# Side-chain changes in a minibinder against 5-formyltetrahydrofolate cyclo-ligase

The site on this Petrotogaceae 5-formyltetrahydrofolate cyclo-ligase posed a problem of mixed chemistry: leucines and isoleucines lay among lysine, arginine and aspartate side chains. A 68-residue minibinder had to meet both kinds of surface, mainly through its second helix and its N-terminal loop. All structures and effects described here were computed, not measured, and may not reflect real binding.

Target sequence: MTKEEIRREILKKRINLKPQFYEQYSKEIIKKVLLILQDLDYKSIALYYPIKNEVNTLPLIEKLLKESKEVYLPKLIGKKMFMSRLHSLDLLKANKYKIPEPINNDFSSQIDIYIIPAIAYDLRKYRIGYGGGYYDNYFIENKKTLLIGIIFDFQLVNYFEENENDIKVDIVITEKRIIQ

Starting binder: MSSRPDKLSPEERRERAQELFEQFEQYYKEYKANGRHGNPASALQLKVRMAVLKAELEDLLEAARRQQ

Predicted structure:
């Protein structure tokens, strides 16, 4: 299957995920993420605001803010993505794509851990994104520190032919397994 | 690939748990040996690997509990 065929099929499955399974699987994924994070020494972490049935990161974001971690979310300015400091989930404003972003422009390129959304990962941890290249372009200019991909297990595919600029993450986590 | 804890038999889960514990112990020894003369980047990689192994072990234990 091509990347575009994988995107289409996986997005269809994700959109049709029933709410009770969405909440249950997100909770199990976040539990695994927290188990890993608790053993690491870090100050800054970039996540994402979940849209279109992406794994629900909101409880994780709230916990990290309560633990006084430096939390960052993507903010789009023009055709570029930056990681902007988030101080509270109340301090968000939707962009032209209806994606909530931090209201400030307090950007950092010094981020210890990234929690990255995706359409799919293969078993080698290569990422299929939404097709806009925002994360791929971001990591050309910013250091790939620790990259953690989170998806539902049905978004895990065996193999796809990667491009030279495709991102490979360090860890993929689903509600069923952890792949490193 | 047979990495899913819920697809393993009880014997396979015990064998996998022993493998994870042995790998954790090996990384821990390497982490300790990386002390005063070690590379900071290597120490971080070992720490991440140990954290993931610990999380995988917790997955196996949870899967075993659900299947009783």
């Amino acid at each position: 299957m091509t990347k575009e065929e994988i995107r289409r099929e996986i997005l269809k499955k994700r959109i049709n995920l029933k709410p009770q399974f969405y909440e249950q699987y997100s909770k199990e994924i976040i539990k695994k993420v927290l188990l890993i994070l608790q053993d690491l020494d870090y100050k800054s972490i970039a996540l994402y605001y979940p849209i279109k049935n992406e794994v629900n990161t909101l409880p994780l974001i709230e916990k990290l803010l309560k633990e006084s971690k430096e939390v960052y979310l993507p903010k789009l300015i023009g055709k570029k993505m930056f990681m902007s400091r988030l101080h509270s989930l109340d301090l968000l404003k939707a962009n032209k794509y209806k994606i909530p972003e931090p209201i400030n422009n307090d950007f950092s390129s010094q981020i210890d851990i990234y929690i990255i959304p995706a359409i799919a990962y293969d078993l080698r941890k290569y990422r299929i994104g939404y097709g806009g290249g925002y994360y791929d372009n971001y990591f050309i200019e910013n250091k790939k520190t620790l990259l953690i991909g989170i998806i539902f297990d049905f978004q895990l595919v065996n193999y796809f032919e990667e491009n030279e600029n495709d991102i490979k993450v360090d860890i993929v986590i689903t509600e069923k397994r952890i792949i490193q | 690939m047979s990495s899913r804890p819920d697809k393993l038999s009880p014997e396979e889960r015990r064998e996998r748990a022993q493998e994870l514990f042995e790998q954790f112990e090996q990384y821990y020894k390497e982490y300790k040996a990386n002390g005063r003369h070690g590379n900071p980047a290597s120490a971080l990689q070992l720490k991440v690997r140990m954290a993931v192994l610990k999380a995988e072990l917790e997955d196996l234990l949870e899967a075993a509990r659900r299947q009783q």

Each mutant was made from, and compared with, the reference, meaning the best design up to that point. Changed residues always belong to the binder.

## 1. p.Ala51Phe, p.Glu58Ile

In the second helix, Ala51 grazed target Ile36, Asp39 and Leu40, while Glu58 rested on target Leu35. This mutant was predicted to bind far more weakly than the reference. It could not be placed reliably; a phenyl ring may have been too bulky for position 51, though neither change was tested alone.

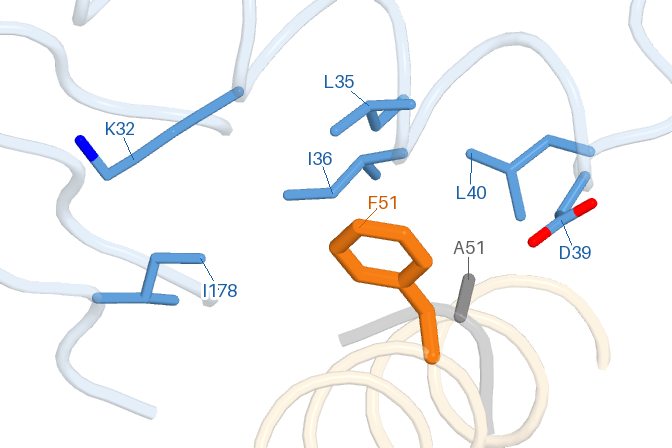
p.Ala51Phe near target Ile36, Asp39 and Leu40, with the old side chain gray, the new one orange and target residues blue. The close-ups each come from a single predicted structure, whose polar contacts are dashed; the discussion ignores those that don't recur across predictions.

## 2. p.Val52Ile

Helical Val52 sat against target Ile36, Ile171 and Gln180. For p.Val52Ile, predicted binding was lower. No dependable arrangement emerged, suggesting little room for an extra carbon.

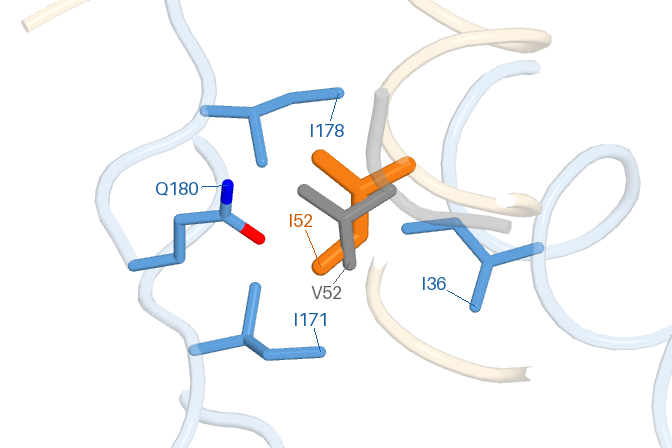
p.Val52Ile with target Ile36, Ile171 and Gln180.

## 3. p.Asp59Phe

Helical Asp59 lay against target Lys32 and formed a salt bridge with it. Carrying p.Asp59Phe, the modelled complex appeared about as stable as the reference. The ring met target Lys32 and Lys176, so nonpolar contact with lysine chains may have offset the lost charge pair.

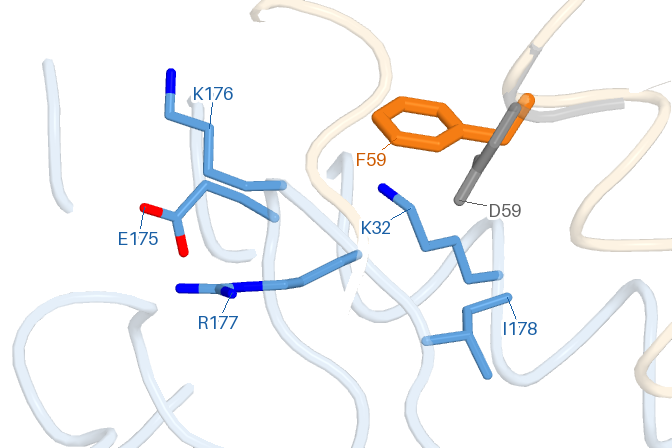
p.Asp59Phe with target Lys32 and Lys176.

## 4. p.Arg4Pro

Loop residue Arg4 paired with target Asp153 and leaned on target Arg177 and Lys176, close to the latter's like charge. The mutant's predicted binding was on par with that of the reference. Proline kept both packing contacts; losing an attraction and a repulsion together perhaps evened out.

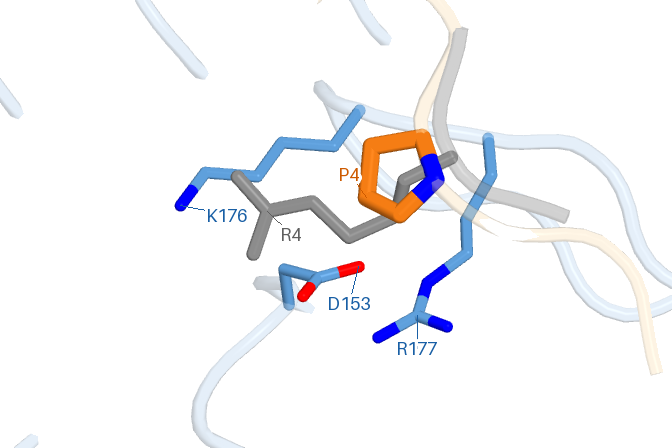
p.Arg4Pro with target Asp153, Lys176 and Arg177.

## 5. p.Lys47Arg, p.Arg49His, p.Lys54Arg, p.Asp59Glu

Along the helix, Lys47 brushed target Asp39 and Leu40, and Arg49 brushed target Gln180; Lys54 and Asp59 formed salt bridges with target Asp39 and Lys32, respectively. Computed binding held steady. Both bridges survived, while Arg47 hydrogen-bonded to the backbone of target Asp39 and His49 to target Gln180. Such bonds may have added little because they replaced bonds to water.

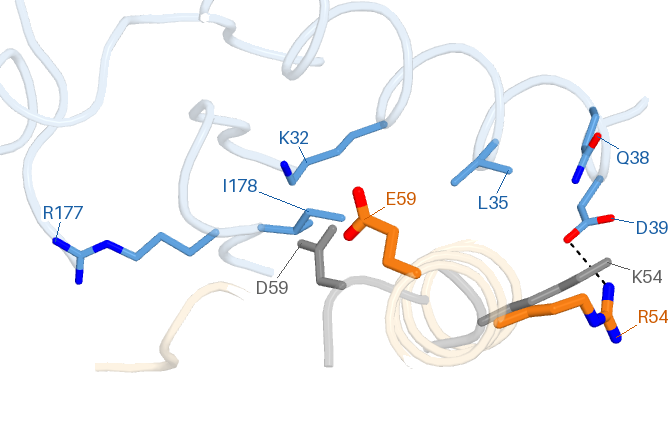
p.Asp59Glu and p.Lys54Arg with target Lys32 and Asp39.

## 6. p.Met1Ala

The N-terminal Met1 rested on target Leu123. With alanine there, the modelled complex appeared as stable as the reference. Ala1 made no lasting contact, implying that the methionine had contributed little.

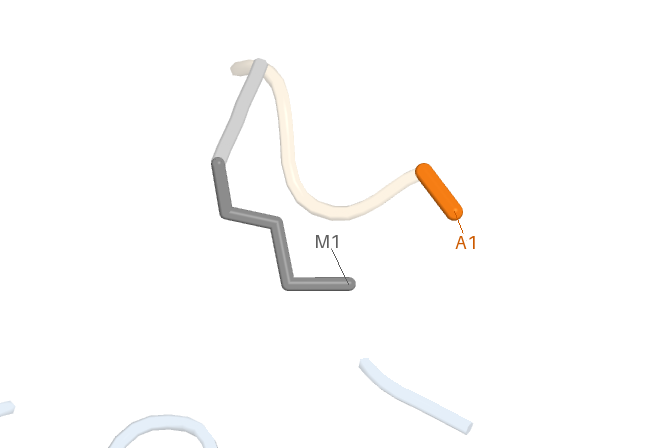
p.Met1Ala, with the old binder laid onto the new pose and no target residue near enough to draw.

## 7. p.Arg4Lys, p.Lys47Ser, p.Lys54Asn, p.Ala55Glu

Arg4 engaged target Asp153, Lys176 and Arg177, and Lys47 skimmed target Asp39 and Leu40. Lys54 paired with target Asp39, and Ala55 lay against target Ile36. Binding was predicted to be weaker than for the reference, and the binder's placement was uncertain. A carboxylate facing nonpolar surface at 55 and the loss of the charge at 54 were plausible, unseparated causes.

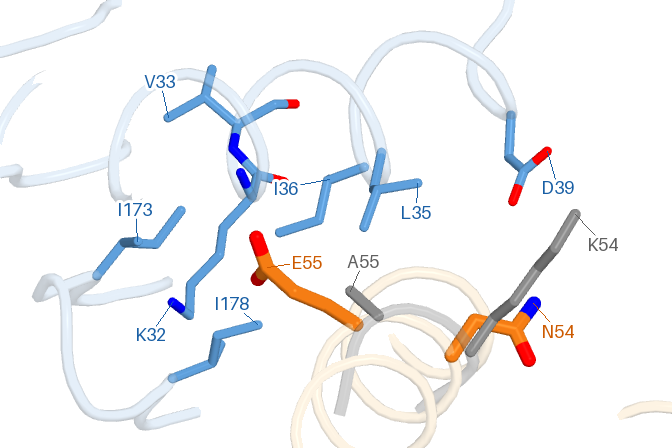
p.Ala55Glu and p.Lys54Asn, laid onto the earlier design's pose, with target Leu35, Ile36 and Asp39.

## 8. p.Glu56Gln, p.Asp59Met

Helical Glu56 lay against target Ile178, and Asp59 paired with target Lys32. Predicted binding was higher, and this mutant became the reference. Gln56 kept its contact and added a hydrogen bond to the backbone of target Ile178, while Met59 stretched across target Lys32, Arg177 and Ile178. An amide can donate a hydrogen bond where a carboxylate cannot, and flexible methionine can cover nonpolar surface; either or both may have helped.

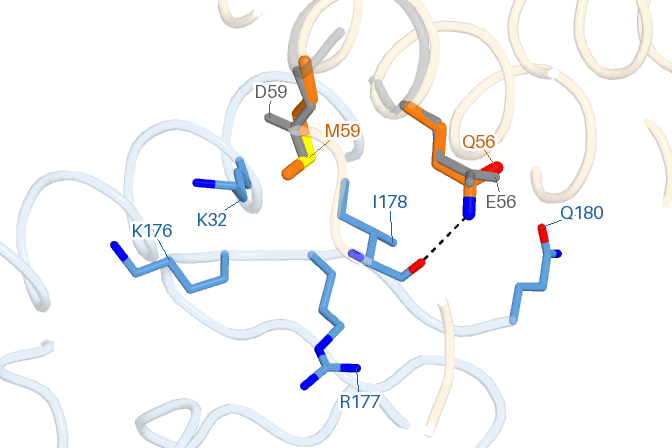
p.Asp59Met and p.Glu56Gln with target Lys32, Arg177 and Ile178.

## 9. p.Arg49Lys

Arg49 only just reached target Gln180. Carrying p.Arg49Lys, the modelled complex appeared as stable as the reference. Lysine kept the charge and the same glancing contact, consistent with a peripheral position.

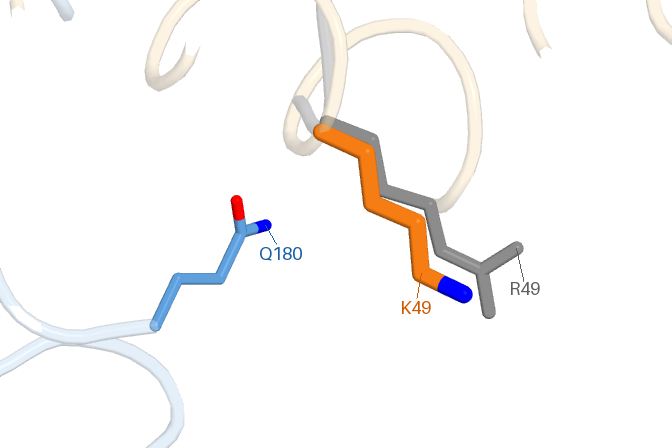
p.Arg49Lys with target Gln180.

## 10. p.Lys47Arg, p.Gln56Glu, p.Met59Arg, p.Glu62Gln

Lys47 bordered target Asp39 and Leu40, and Gln56 hydrogen-bonded to target Ile178. Met59 covered target Lys32, Arg177 and Ile178, and Glu62 paired with target Lys31. This mutant was expected to bind far more weakly than the reference, and no trustworthy complex was obtained. Arg59 would have faced basic residues and Glu56 lacked the donor group, but the individual costs were unresolved.

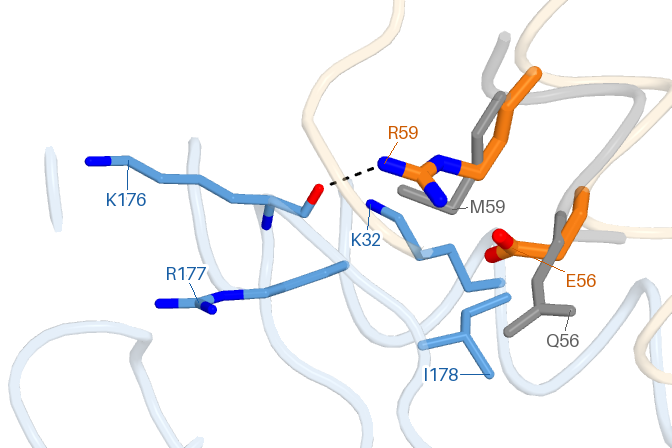
p.Met59Arg and p.Gln56Glu with target Lys32, Arg177 and Ile178.

## 11. p.Leu44Phe

Helical Leu44 had no persistent contact with the target. For p.Leu44Phe, predicted binding rose, and the change was carried forward. The ring reached target Leu40 and Leu146, probably burying nonpolar surface that the smaller leucine had left open.

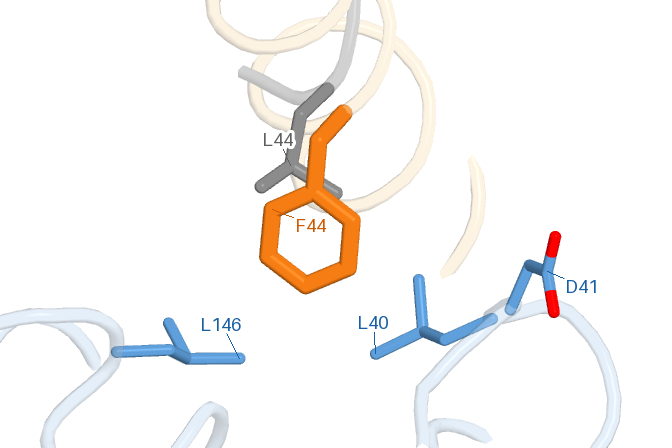
p.Leu44Phe with target Leu40 and Leu146.

## 12. p.Lys47Arg, p.Val48Ile, p.Arg49Ile, p.Met59Lys

Lys47 and Arg49 lay at the margins, near target Asp39 and Gln180, respectively. Val48 met target Leu40 and Leu146, and Met59 met target Lys32, Lys176, Arg177 and Ile178. The modelled complex appeared far less stable than the reference and lacked a reliable geometry. Charge repulsion at 59 was again a suspect, as was crowding at 48.

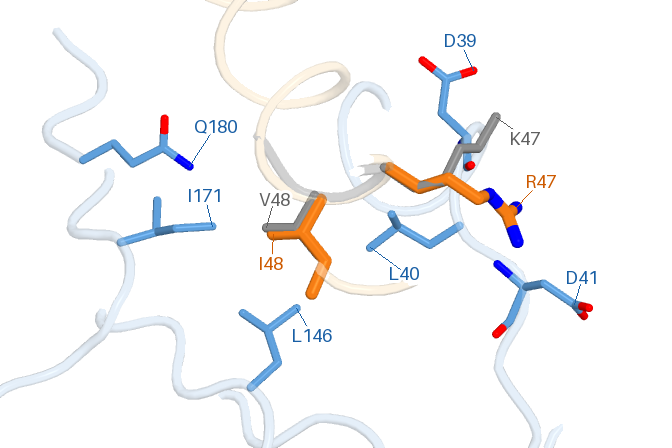
p.Val48Ile and p.Lys47Arg, laid onto the earlier design's pose, with target Asp39, Leu40 and Leu146.

## 13. p.Ser2His, p.Arg4Pro, p.Gln45Ala, p.Ala55Val

In the loop, Ser2 grazed target Arg177 and Ile179, and Arg4 leaned on target Lys176 and Arg177. In the helix, Gln45 had no regular partner, and Ala55 lightly touched target Leu35, Ile36 and Ile178. Predicted binding was stronger than that of the reference, and all four changes were kept.

His2 lay against target Leu123 and made a backbone hydrogen bond to target Arg177. Pro4 retained the packing without the like charge, and Ala45 stayed clear. Val55 settled against target Lys32, Leu35 and Ile178, and binder Phe44 additionally reached target Ile113. Fuller packing at 2 and 55 may have helped, although neither was isolated.

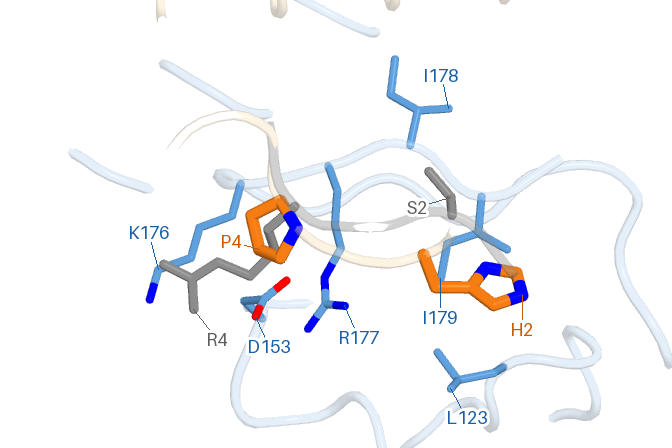
p.Arg4Pro and p.Ser2His with target Leu123, Lys176 and Arg177.

## 14. p.Pro4His, p.Val48Ala, p.Arg49Trp, p.Val52Ile

Pro4 contacted target Lys176 and Arg177, and Val48 target Leu40 and Leu146. Arg49 rested on target Gln180, and Val52 on target Ile36, Ile171 and Gln180. Computed binding was far lower. His4 lost target Arg177 and Ile52 lost target Gln180, whereas Ala48 kept its partners and Trp49 added target Ile171. These modest shifts did not explain so large a drop, though p.Val52Ile had been unfavorable alone.

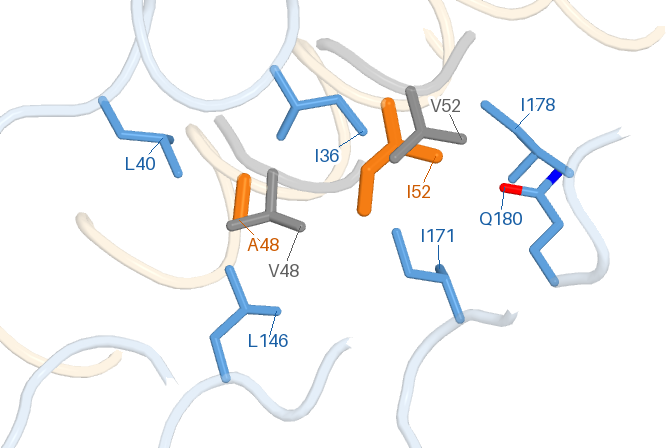
p.Val52Ile and p.Val48Ala with target Ile36, Leu40, Leu146 and Ile171.

## 15. p.Phe44Leu, p.Val55Ile

Phe44 covered target Leu40, Ile113 and Leu146; Val55 met target Lys32, Leu35 and Ile178. With both changes, the modelled complex appeared less stable than the reference. Leu44 reached only target Leu40. Ile55 added target Ile36, but binder Gln56 and Met59 no longer packed against target Ile178. Losing the ring probably contributed, and the larger residue at 55 may have displaced its neighbors.

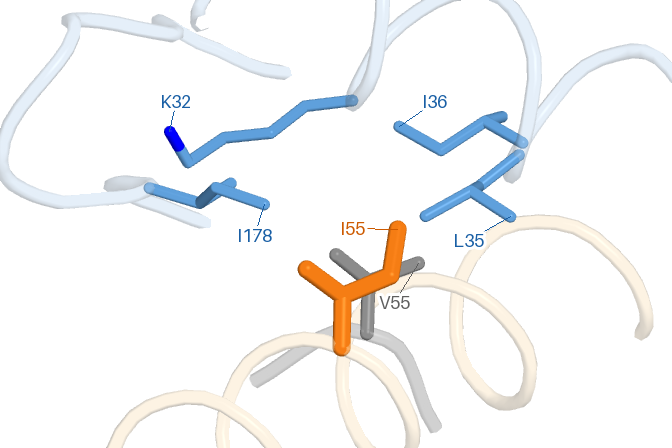
p.Val55Ile with target Lys32, Leu35, Ile36 and Ile178.

## 16. p.Lys7Asp, p.Val48Thr

Loop residue Lys7 made no sustained contact, while Val48 lay against target Leu40 and Leu146. This mutant was predicted to bind more strongly than the reference, which it replaced. Asp7 remained without a partner, and Thr48, similar to valine in shape but more polar, kept only target Leu146. The contacts did not explain the gain.

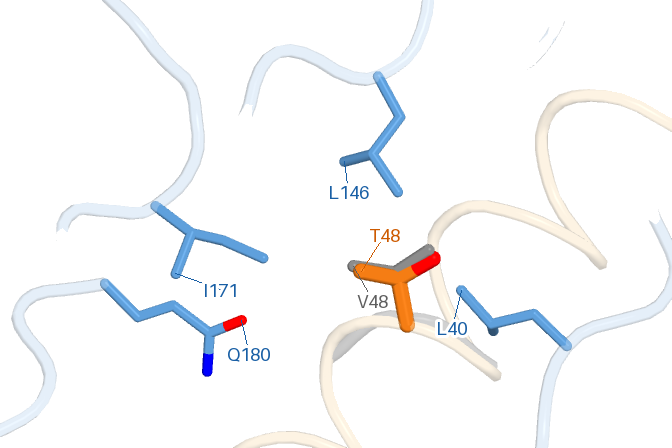
p.Val48Thr with target Leu40 and Leu146.

## 17. p.Pro5Val, p.Glu62His

Pro5 in the loop skimmed target Lys176, and Glu62 in the helix skimmed target Lys31. Predicted binding was lower. Val5 kept its faint contact, and His62 had none. The contacts changed little; a more flexible loop or the loss of an acid near lysine might have been responsible.

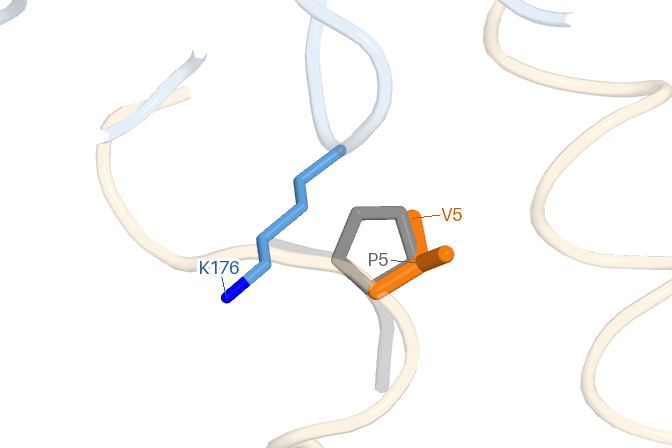
p.Pro5Val with target Lys176.

## The final design and the target's preferences

Mutant 16 was the best design overall, with a confidently modelled interface and far stronger predicted binding than the starting binder.

Final binder: MHSPPDDLSPEERRERAQELFEQFEQYYKEYKANGRHGNPASAFALKTRMAVLKVQLEMLLEAARRQQ

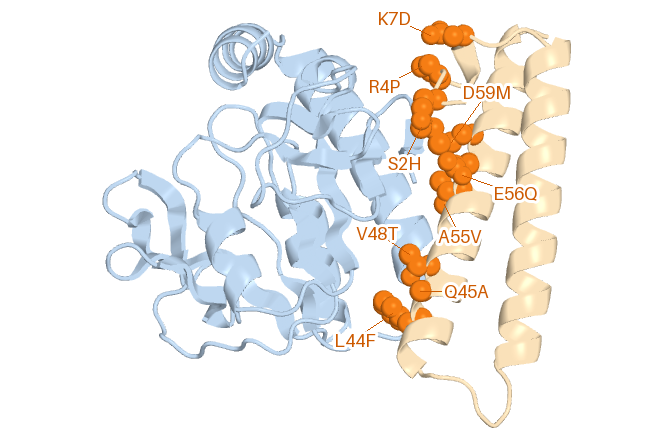
The final complex, with the target pale blue, the binder pale orange and side chains differing from the start as orange spheres.

The predictions favored nonpolar side chains sized to each position. The clearest single gain was aromatic Phe44, over target Leu40, Ile113 and Leu146. The helix continued with compact residues: Thr48 at target Leu146, Ala51 and Val52 at target Ile36, and Val55 at target Leu35 and Ile178. Neutral Gln56 hydrogen-bonded to the backbone of target Ile178, flexible Met59 covered target Lys32 and Arg177, and basic Lys54 paired with target Asp39. In the loop, His2 and Pro4 lay along target Leu123, Lys176 and Arg177.

The predictions disfavored isoleucine at 52 and, on evidence from combined changes only, a ring at 51, an acid or isoleucine at 55, and a positive charge at 59, which faced the target's basic side chains.